Nanobody against a Bacillaceae nucleoside kinase: what each substitution did at the interface

The surface this nanobody covers is a mostly greasy patch on the kinase, made of the start of the chain, a helix with the loops around it, and the edge of a nearby strand. It has a few polar spots, including acidic side chains and exposed backbone. The target is a nucleoside kinase from Bacillaceae, possibly one domain of a longer protein.

Target sequence: MIITYPLFIVTGISGSGKSATSLELQKIMVDLNVNVFDMDLIVNDENYQQACDNWLKIAYYSAYSGRYTVLFGHVPDPYNIEICDHFPFFSPVHYLHLYCNDEARTERLTARGKWTEKSIEYMNALSEKLVLEAQTSSPPIPAIDTSFTSPSQVAKLIKTWILKNFPK

Starting nanobody: DVQLVESGGGLVQPGGSLRLSCAASESIFRDSAMAWYRQGPGEQRELVAVITSSGSTEYADSVKGRFTISRDNAKNMVYLLMSNLRPEDTAVYYCNRSDRSPWGQGTQVTVSS

The predicted pose of the binder on its target:
């Protein structure tokens, strides 16, 4: 039997707080048989599309063992997680988007020390586009503003969202 | 936007055969794994068969050996050849790549004596 499982994807680009949030979520999800993975661990992989499908394979076999998965990450063009070979094995697929205002992003990326003013401006424009895409998706993708909310508090909001969408 | 039109369903006797078709409006389906799903009365939608963009296939155990998924990427078509049909195969059949893509209307398959 091919059993489908829910999958949770938390999107966010550099500066959105997704990495810090994923670490906090790992801490508060320990009791719930939920894996929390940061897909940015594969950011230097030359075969990013295959790496997306590898994450889906891990998520599928984890679900077969009784553990659902939350994947944190933004899949950059031209890659697309939704065309992966293992994507049809997940139903429902729940998206949540993390974003922040331009000021918070600029501050966070400047503090990291390897971002140019031009690349930060590119990321600000990309964030605006992704927020709009989340709002206009069918169904709409819920979004959390991380500008003034700590990673631990954002993680609590994400946990609430996951629990609302657990299968009964 | 992706539009999916399922067809080929009908009323058949146990042991009969049907061939379902799925017409996709967008070429993105050529690059995607595609699947057939079904939903029986009062049941949740379940995955029946998957075909990768390169043509590799997987089947639910309940249909393995009886159903064959195939695709024609030149025509943006996905097919499900169903043979040796059983009453438990009665369902609305849908093609899609995920619940994140819009669902078509589906096509009803009824297996009854």
């Amino acid at each position: 039997m091919i059993i489908t499982y829910p999958l949770f994807i938390v999107t966010g680009i550099s500066g959105s707080g997704k990495s810090a949030t994923s670490l906090e979520l790992q801490k508060i999800m320990v009791d719930l048989n939920v894996n929390v993975f940061d897909m940015d661990l594969i950011v230097n992989d030359e075969n990013y599309q295959q790496a997306c499908d590898n994450w889906l394979k891990i998520a599928y076999y984890s679900a077969y063992s009784g553990r659902y998965t939350v994947l944190f990450g933004h899949v950059p063009d031209p890659y697309n997680i939704e065309i992966c070979d293992h994507f049809p094995f997940f139903s429902p697929v729940h998206y949540l988007h993390l974003y922040c205002n331009d000021e918070a992003r600029t501050e966070r990326l400047t503090a990291r020390g390897k971002w140019t003013e031009k690349s930060i401006e590119y990321m600000n424009a990309l964030s605006e586009k992704l927020v709009l895409e989340a709002q206009t998706s069918s169904p709409p993708i819920p979004a959390i503003d991380t500008s003034f909310t700590s990673p631990s508090q954002v993680a609590k909001l994400i946990k609430t969202w996951i629990l609302k969408n657990f299968p009964k | 936007d992706v539009q999916l039109v399922e067809s080929g369903g009908g009323l058949v006797q146990p042991g009969g055969s049907l061939r379902l078709s799925c017409a996709a409006s967008e070429s993105i389906f050529r690059d995607s794994a595609m699947a057939w799903y079904r939903q029986g009365p009062g049941e949740q939608r379940e995955l029946v068969a998957v075909i990768t963009s390169s043509g590799s296939t997987e089947y639910a155990d309940s249909v393995k050996g009886r159903f064959t998924i195939s695709r024609d990427n030149a025509k943006n078509m996905v097919y499900l050849l169903m043979s040796n049909l059983r009453p438990e195969d009665t369902a609305v059949y849908y093609c899609n790549r995920s619940d994140r893509s819009p669902w078509g209307q589906g096509t009803q398959v009824t297996v009854s004596s």

Residues are numbered sequentially along each chain shown. All structures and binding outcomes here were computed from models, and nobody has yet tested them at the bench.

In the starting model, the binder's framework and CDR2 covered the target's Met1, Ile2, Thr4, Pro88 and Phe89, with Leu47, Val50 and Glu58 doing much of the packing. CDR1 sat by the target's Ile83, Asp85 and Pro88. CDR3 supplied most of the polar contacts: Arg97 formed a salt bridge with the target's Glu82, Asp99 bonded to the backbone of Val93, and Arg100 reached Ser137. Each step below was compared with the parent, meaning the best design so far.

1. The first step was R100Y, in CDR3. Arg100 lay against the target's Val93, Tyr95 and Pro139 and hydrogen-bonded to Ser137. The binding call for R100Y against the target was a predicted loss, so the starting design remained the parent. The model gave no trustworthy placement for Tyr100, so its contacts can't be read. A plausible inference is that a stiff aromatic ring was a poor stand-in for a long, flexible, charged chain.

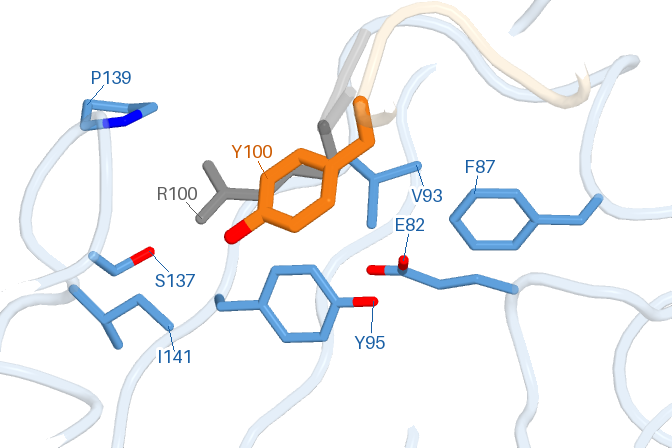
Close-up of R100Y, with the old side chain in gray, the new one in orange and the target's Glu82, Phe87, Val93, Tyr95, Ser137, Pro139 and Ile141 in blue. These views use one predicted model apiece and draw its polar contacts as dashes; the text counts only contacts that most of the models share.

2. This step paired D31G with T52N. Asp31, in CDR1, only grazed the target's Ile83, while Thr52, in CDR2, packed against Asp85. Under the pair, the predicted affinity of this binder moved upward, and the double variant became the parent. Gly31 still only grazed Ile83. Asn52 kept the packing on Asp85 and added a hydrogen bond to it, and the backbone of the binder's Ala33 now bonded to the backbone of Ile83. An amide facing an acid is a sensible polar match, but the two substitutions were not separated.

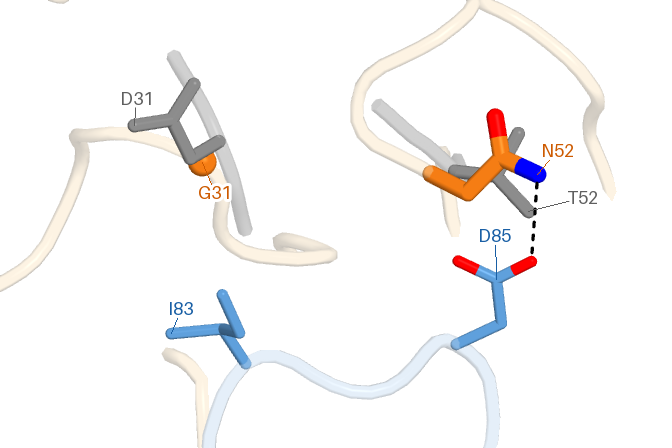
Close-up of T52N and D31G, with the target's Ile83 and Asp85.

3. Next came S53R with D99E. Ser53, in CDR2, had slight contact with the target's Asp85. Asp99, in CDR3, packed on Ser91 and Pro92. Variant S53R/D99E, scored against the target: a large predicted loss in affinity. The parent stayed. Neither new side chain could be placed reliably. Glutamate keeps the charge of aspartate but is longer, so crowding in CDR3 is possible; the pair leaves the blame undivided.

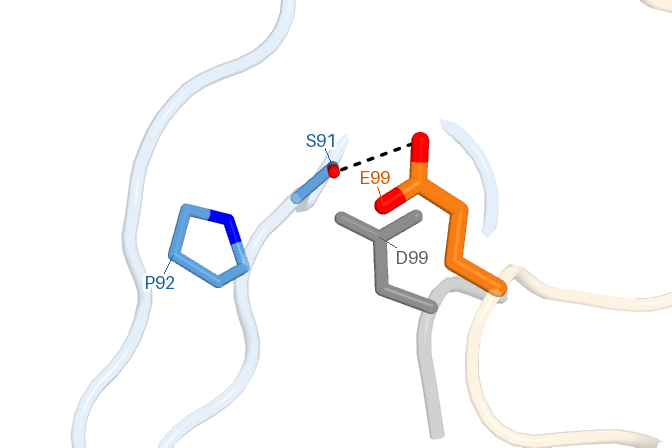
Close-up of D99E, with the target's Ser91 and Pro92.

4. Here R97M was combined with D99T, both in CDR3. Arg97 held the salt bridge to the target's Glu82, and Asp99 packed on Ser91 and Pro92. Binding to the target under R97M and D99T was predicted to be severely impaired, and the parent was kept. The modelled interface was too uncertain to show what Met97 or Thr99 touched. Methionine has no charge to pair with Glu82, which probably hurt, though D99T may have contributed.

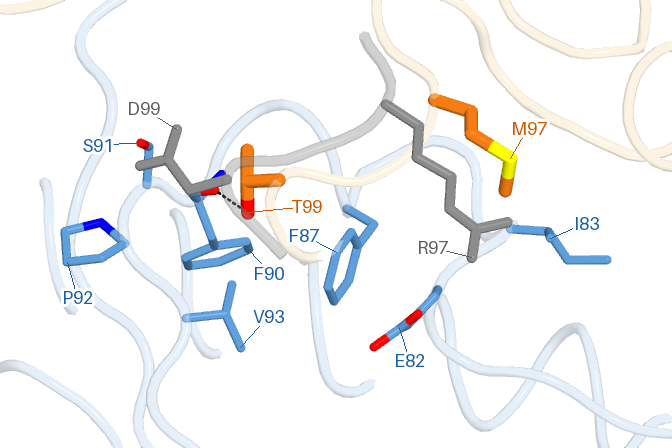
Close-up of D99T and R97M, with the target's Glu82, Ile83, Phe87, Phe90, Ser91, Pro92 and Val93.

5. S98W was made alone. Ser98, in CDR3, is a small residue that packed on the target's Phe87. The binding call for S98W against the target was a large predicted loss, leaving the parent in place. Trp98 had no dependable position in the model. Aromatic next to aromatic can look attractive on paper, but the likely problem was size: tryptophan is far bulkier than the serine it replaced.

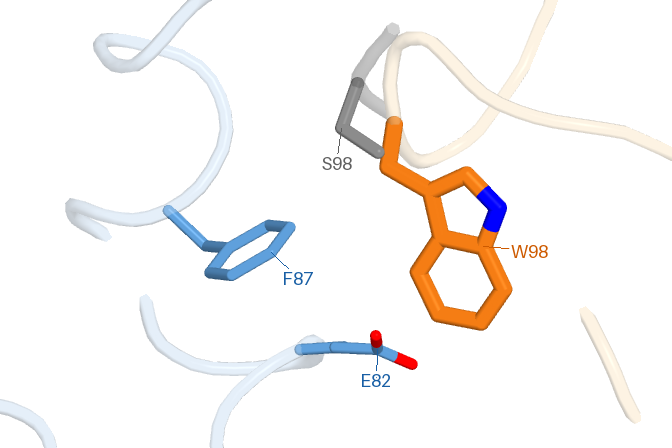
Close-up of S98W, with the target's Glu82 and Phe87.

6. This step joined S32R in CDR1 to R100Q in CDR3. Ser32 packed on the target's Ile83; Arg100 now packed on Phe87, Val93, Tyr95 and Pro139. Under S32R and R100Q, the predicted affinity of this binder moved sharply downward, and the parent was unchanged. No contacts could be assigned with confidence to either newcomer. One reasonable inference is that a charged arginine suited greasy Ile83 badly, but the share due to R100Q is unknown.

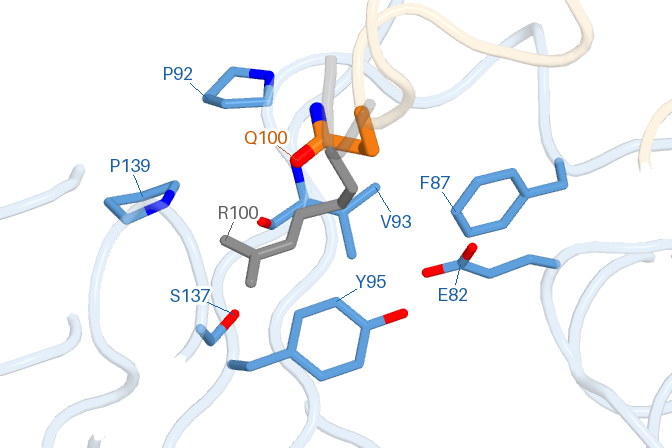
Close-up of R100Q, with the target's Glu82, Phe87, Pro92, Val93, Tyr95, Ser137 and Pro139.

7. S98Y and D99T were introduced together. In the parent, Ser98 packed on the target's Phe87, and its neighbor Asp99 on Ser91 and Pro92. Variant S98Y/D99T, scored against the target: a large predicted loss in affinity. The parent carried on. The model did not settle on a credible fit for this version. Tyr98 is much larger than serine, so bulk beside Phe87 may again have been a problem, with D99T as a possible partner in it.

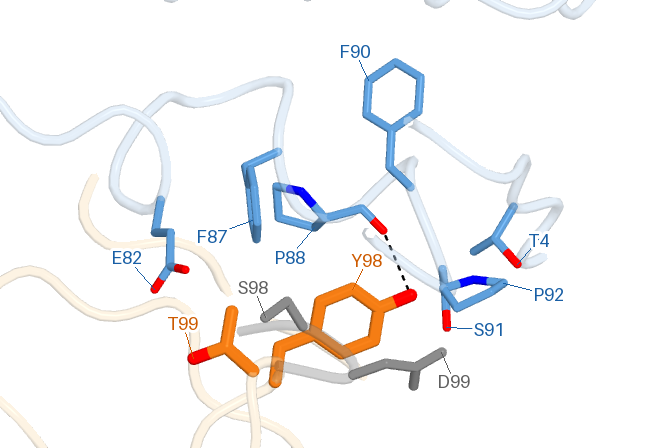
Close-up of S98Y and D99T, with the target's Thr4, Glu82, Phe87, Pro88, Phe90, Ser91 and Pro92.

8. Four substitutions went in at once: G31T, S32A, R97I and S98A. Gly31 grazed the target's Ile83 and Ser32 packed on it, Arg97 was salt-bridged to Glu82, and Ser98 packed on Phe87. Binding to the target under this set was predicted to be severely impaired, so the parent held. None of the four could be located reliably. Isoleucine cannot replace arginine's charge opposite Glu82, a likely part of the cost, but nothing here isolates it.

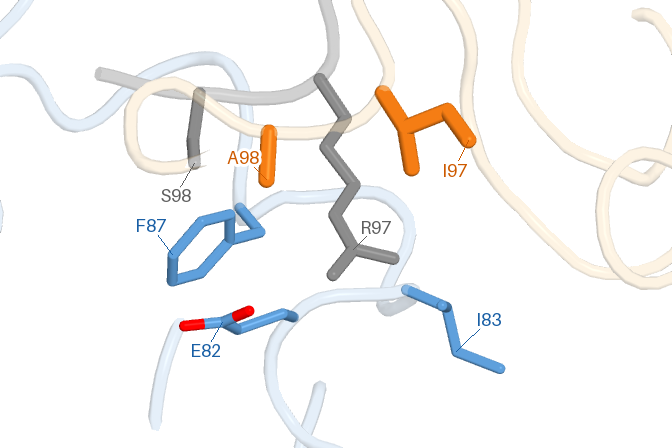
Close-up of S98A and R97I, with the target's Glu82, Ile83 and Phe87.

9. A33G tested a single CDR1 position. Ala33 packed on the target's Asp85 and Pro88, and its backbone bonded to the backbone of Ile83. The binding call for A33G against the target was a predicted loss, and the parent stayed as it was. The model offered no firm picture of Gly33. Glycine lacks alanine's methyl group, so some packing was probably given up.

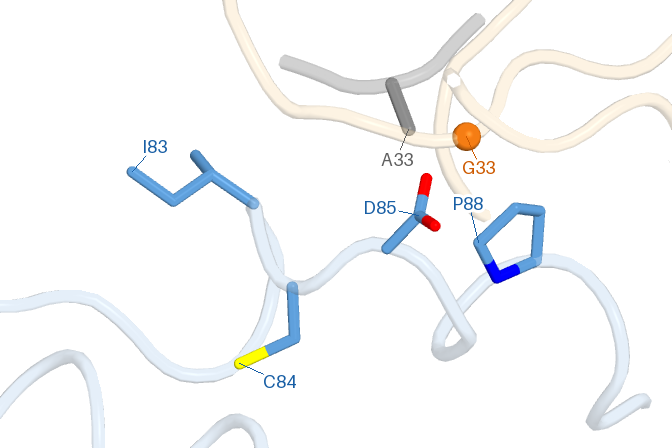
Close-up of A33G, with the target's Ile83, Cys84, Asp85 and Pro88.

10. R97Y changed only the CDR3 arginine that was salt-bridged to the target's Glu82. Under R97Y, the predicted affinity of this binder moved sharply downward, and the parent was retained. Where Tyr97 would sit remained unclear. The simplest inference is charge: tyrosine is large and can form hydrogen bonds, but it is normally neutral and cannot replace a salt bridge.

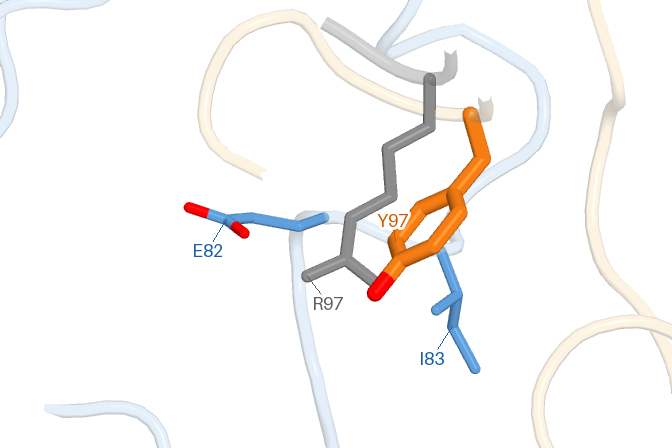
Close-up of R97Y, with the target's Glu82 and Ile83.

11. S32A was tried by itself. Ser32, in CDR1, packed on the target's Ile83. Variant S32A, scored against the target: a large predicted gain in affinity. It became the new parent. Ala32 still packed on Ile83, and a nonpolar methyl probably suits that greasy neighbor better than a hydroxyl. CDR3 also shifted its contacts: Arg100 gained a salt bridge with Glu82 and Ser98 a bond to the backbone of Phe90. Asp61's bond to the backbone of Met1 and Arg100's packing on Pro139 were lost.

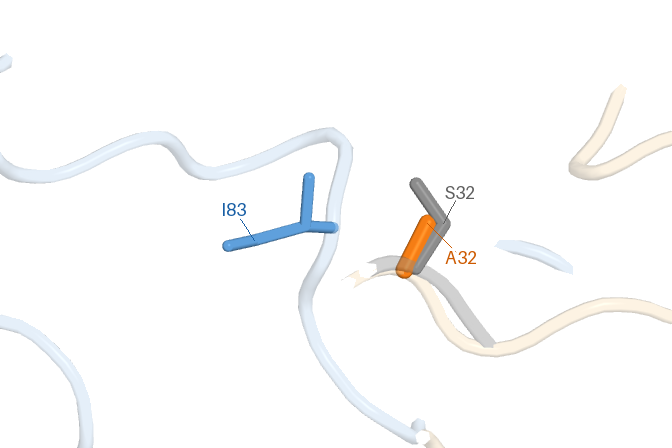
Close-up of S32A, with the target's Ile83.

12. This step combined I28F, N52T, S54R and D99S. Ile28 and Ser54 had no steady target contact in the parent. Asn52 packed on and hydrogen-bonded to the target's Asp85, and Asp99 packed on Pro92 and bonded to the backbone of Val93. Binding to the target under the four was predicted to be severely impaired; the parent stayed. Phe28 and Arg54 still made no steady contact, Thr52 kept only packing, and Ser99 packed on Ser91. Tyr37's bond to the backbone of Pro88 also vanished. Lost polar contacts may explain the drop, without singling out a substitution.

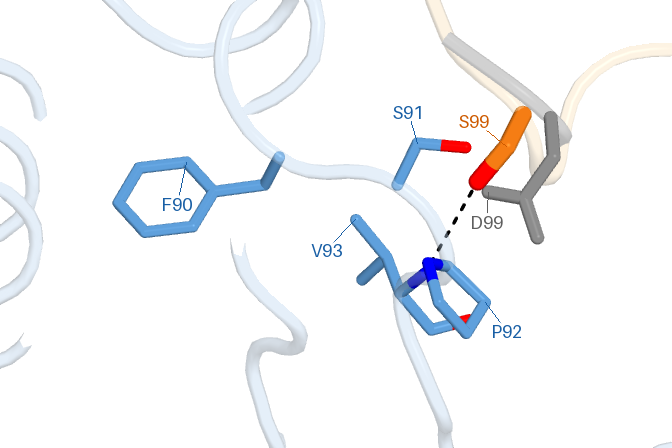
Close-up of D99S, with the target's Phe90, Ser91, Pro92 and Val93.

13. I28F, N52T and D99S were now joined by R100N. The old contacts at 28, 52 and 99 were those just described, while Arg100 was salt-bridged to the target's Glu82, bonded to Ser137 and packed on Phe87, Val93 and Tyr95. The binding call for this set against the target was a large predicted loss, and the parent was kept. Thr52 again only packed on Asp85, Ser99 bonded to Ser91, and Asn100 packed on Val93 and bonded to its backbone. The shorter, neutral Asn100 could not keep the salt bridge, a plausible cost among several changes.

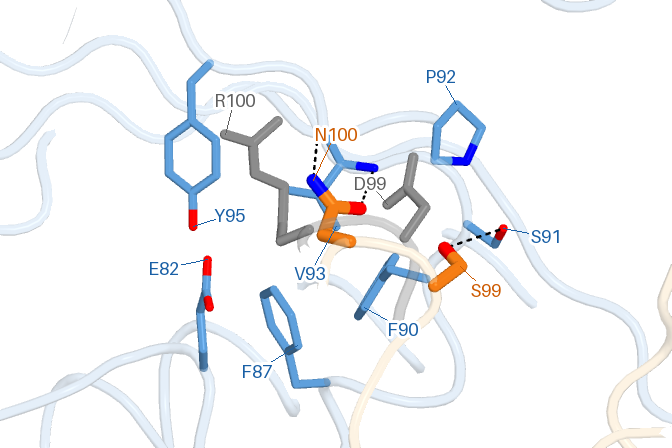
Close-up of R100N and D99S, with the target's Glu82, Phe87, Phe90, Ser91, Pro92, Val93 and Tyr95.

14. D99G was paired with R100N. The parent's Asp99 bonded to the backbone of the target's Val93, and Arg100 had its salt bridge to Glu82. Under D99G and R100N, the predicted affinity of this binder did not move appreciably, so the parent was not replaced. Gly99 formed backbone hydrogen bonds to Phe90 and Ser91, Asn100 bonded to the backbone of Val93, and Asp61 regained its bond to the backbone of Met1. These gains probably offset the lost arginine contacts.

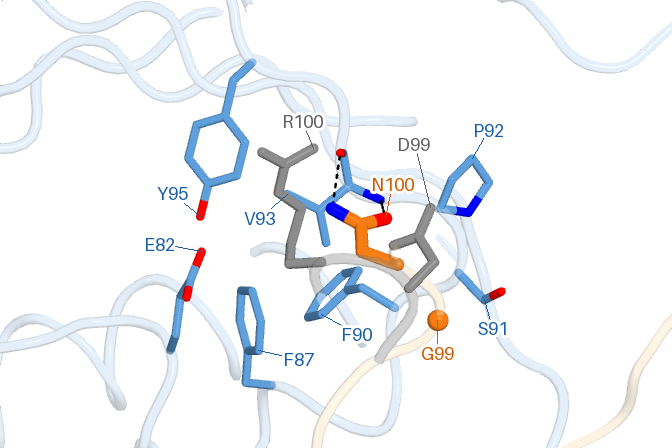
Close-up of R100N and D99G, with the target's Glu82, Phe87, Phe90, Ser91, Pro92, Val93 and Tyr95.

15. N52T was paired with R100N, leaving Asp99 in place. Asn52 was hydrogen-bonded to the target's Asp85, and Arg100 was salt-bridged to Glu82. Variant N52T/R100N, scored against the target: a large predicted loss in affinity. The parent stayed. Thr52 packed on Asp85 without the bond, and Asn100 bonded to the backbone of Val93. Asp99 now bonded to Ser91, but Tyr37's bond to the backbone of Pro88 was gone. Losing polar contacts to two acidic target residues is a likely factor.

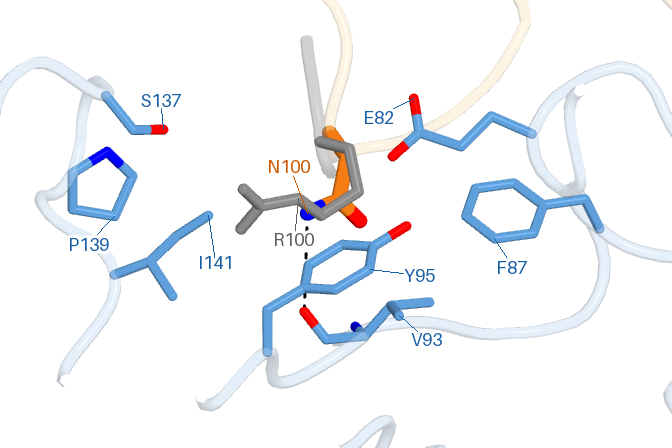
Close-up of R100N, with the target's Glu82, Phe87, Val93, Tyr95, Ser137, Pro139 and Ile141.

16. R30K, A33G, E58K and R100G were made together. Arg30 and Glu58 had only light contact with the target's Ile83 and Phe89, respectively. Ala33 packed on Asp85 and Pro88, and Arg100 held its salt bridge to Glu82. Binding to the target under these four was predicted to be severely impaired, and the parent remained. The new contacts could not be resolved. Gly100 has no side chain with which to replace arginine's contacts, probably one cost among several.

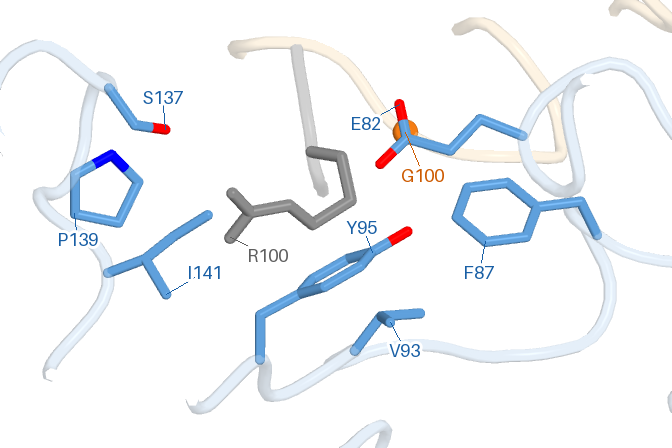
Close-up of R100G, laid onto the earlier design's pose, with the target's Glu82, Phe87, Val93, Tyr95, Ser137, Pro139 and Ile141.

17. This step brought together I28F, N52T, D99G and R100N. Ile28 had no steady contact, Asn52 was bonded to the target's Asp85, Asp99 to the backbone of Val93, and Arg100 was salt-bridged to Glu82. The binding call for the set against the target was a predicted gain, and it became the new parent. Thr52 still packed on Asp85, Gly99 paired backbone to backbone with Phe90, and Asn100 packed on Val93 and bonded to its backbone. Arg97 added packing on Glu82. Step 13 differed only in having Ser99, so glycine at 99 made the difference between those two sets, perhaps because it has no side chain to accommodate.

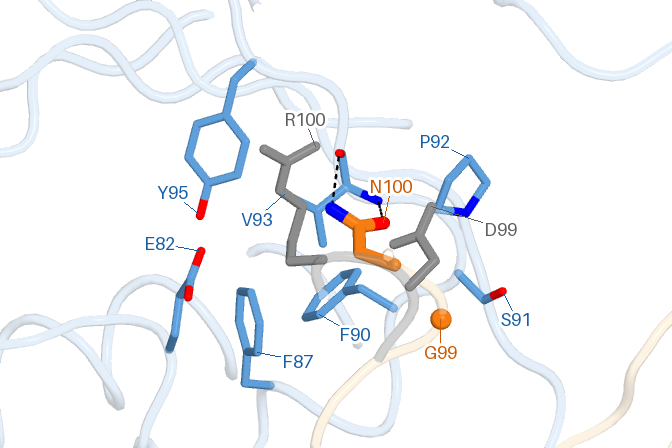
Close-up of R100N and D99G, with the target's Glu82, Phe87, Phe90, Ser91, Pro92, Val93 and Tyr95.

That last variant was the overall best, with a large predicted gain over the starting design. It carried I28F, D31G, S32A, D99G and R100N; position 52 had returned to its original threonine.

Final nanobody: DVQLVESGGGLVQPGGSLRLSCAASESFFRGAAMAWYRQGPGEQRELVAVITSSGSTEYADSVKGRFTISRDNAKNMVYLLMSNLRPEDTAVYYCNRSGNSPWGQGTQVTVSS

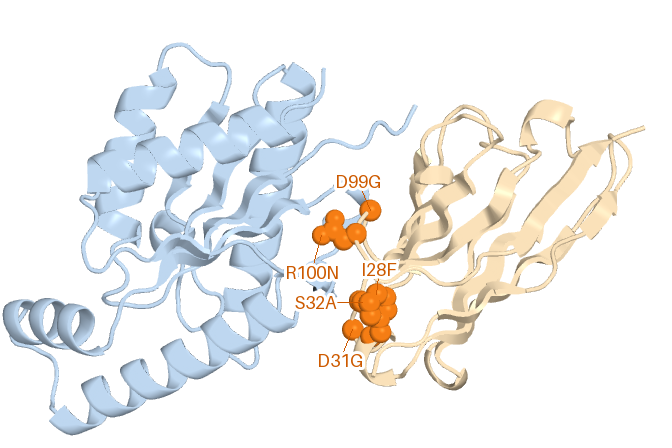
The whole final complex, with the target in pale blue, the binder in pale orange and the side chains that differ from the start as orange spheres.

What does this target want from a binder? The predictions favor a nonpolar framework and CDR2 base, with Leu47 and Val50 against the target's Ile2, Thr4, Pro88 and Phe89, although neither was varied. In CDR1, they favor small residues: alanine at 32 against Ile83, where the swap from serine was tested alone, and alanine rather than glycine at 33.

In CDR3, keep a positive charge at 97 opposite the target's Glu82. Tyrosine alone there was costly, and the sets containing methionine or isoleucine also fell. Keep 98 small: tryptophan alone was a large predicted loss, and tyrosine failed in company. Serine is the safe choice, since alanine was seen only in a losing set of four.

Positions 99 and 100 are best designed together. Glycine at 99 with asparagine at 100 held or improved the prediction, whereas asparagine with aspartate or serine at 99 appeared only in losing sets. Arginine at 100 also worked with aspartate at 99, but tyrosine in its place did not. At 52, asparagine and threonine each appeared in good designs, so the extra bond to Asp85 is helpful at most, not essential. The benefit of Phe28 remains unproven: it made no steady contact and was never tested alone.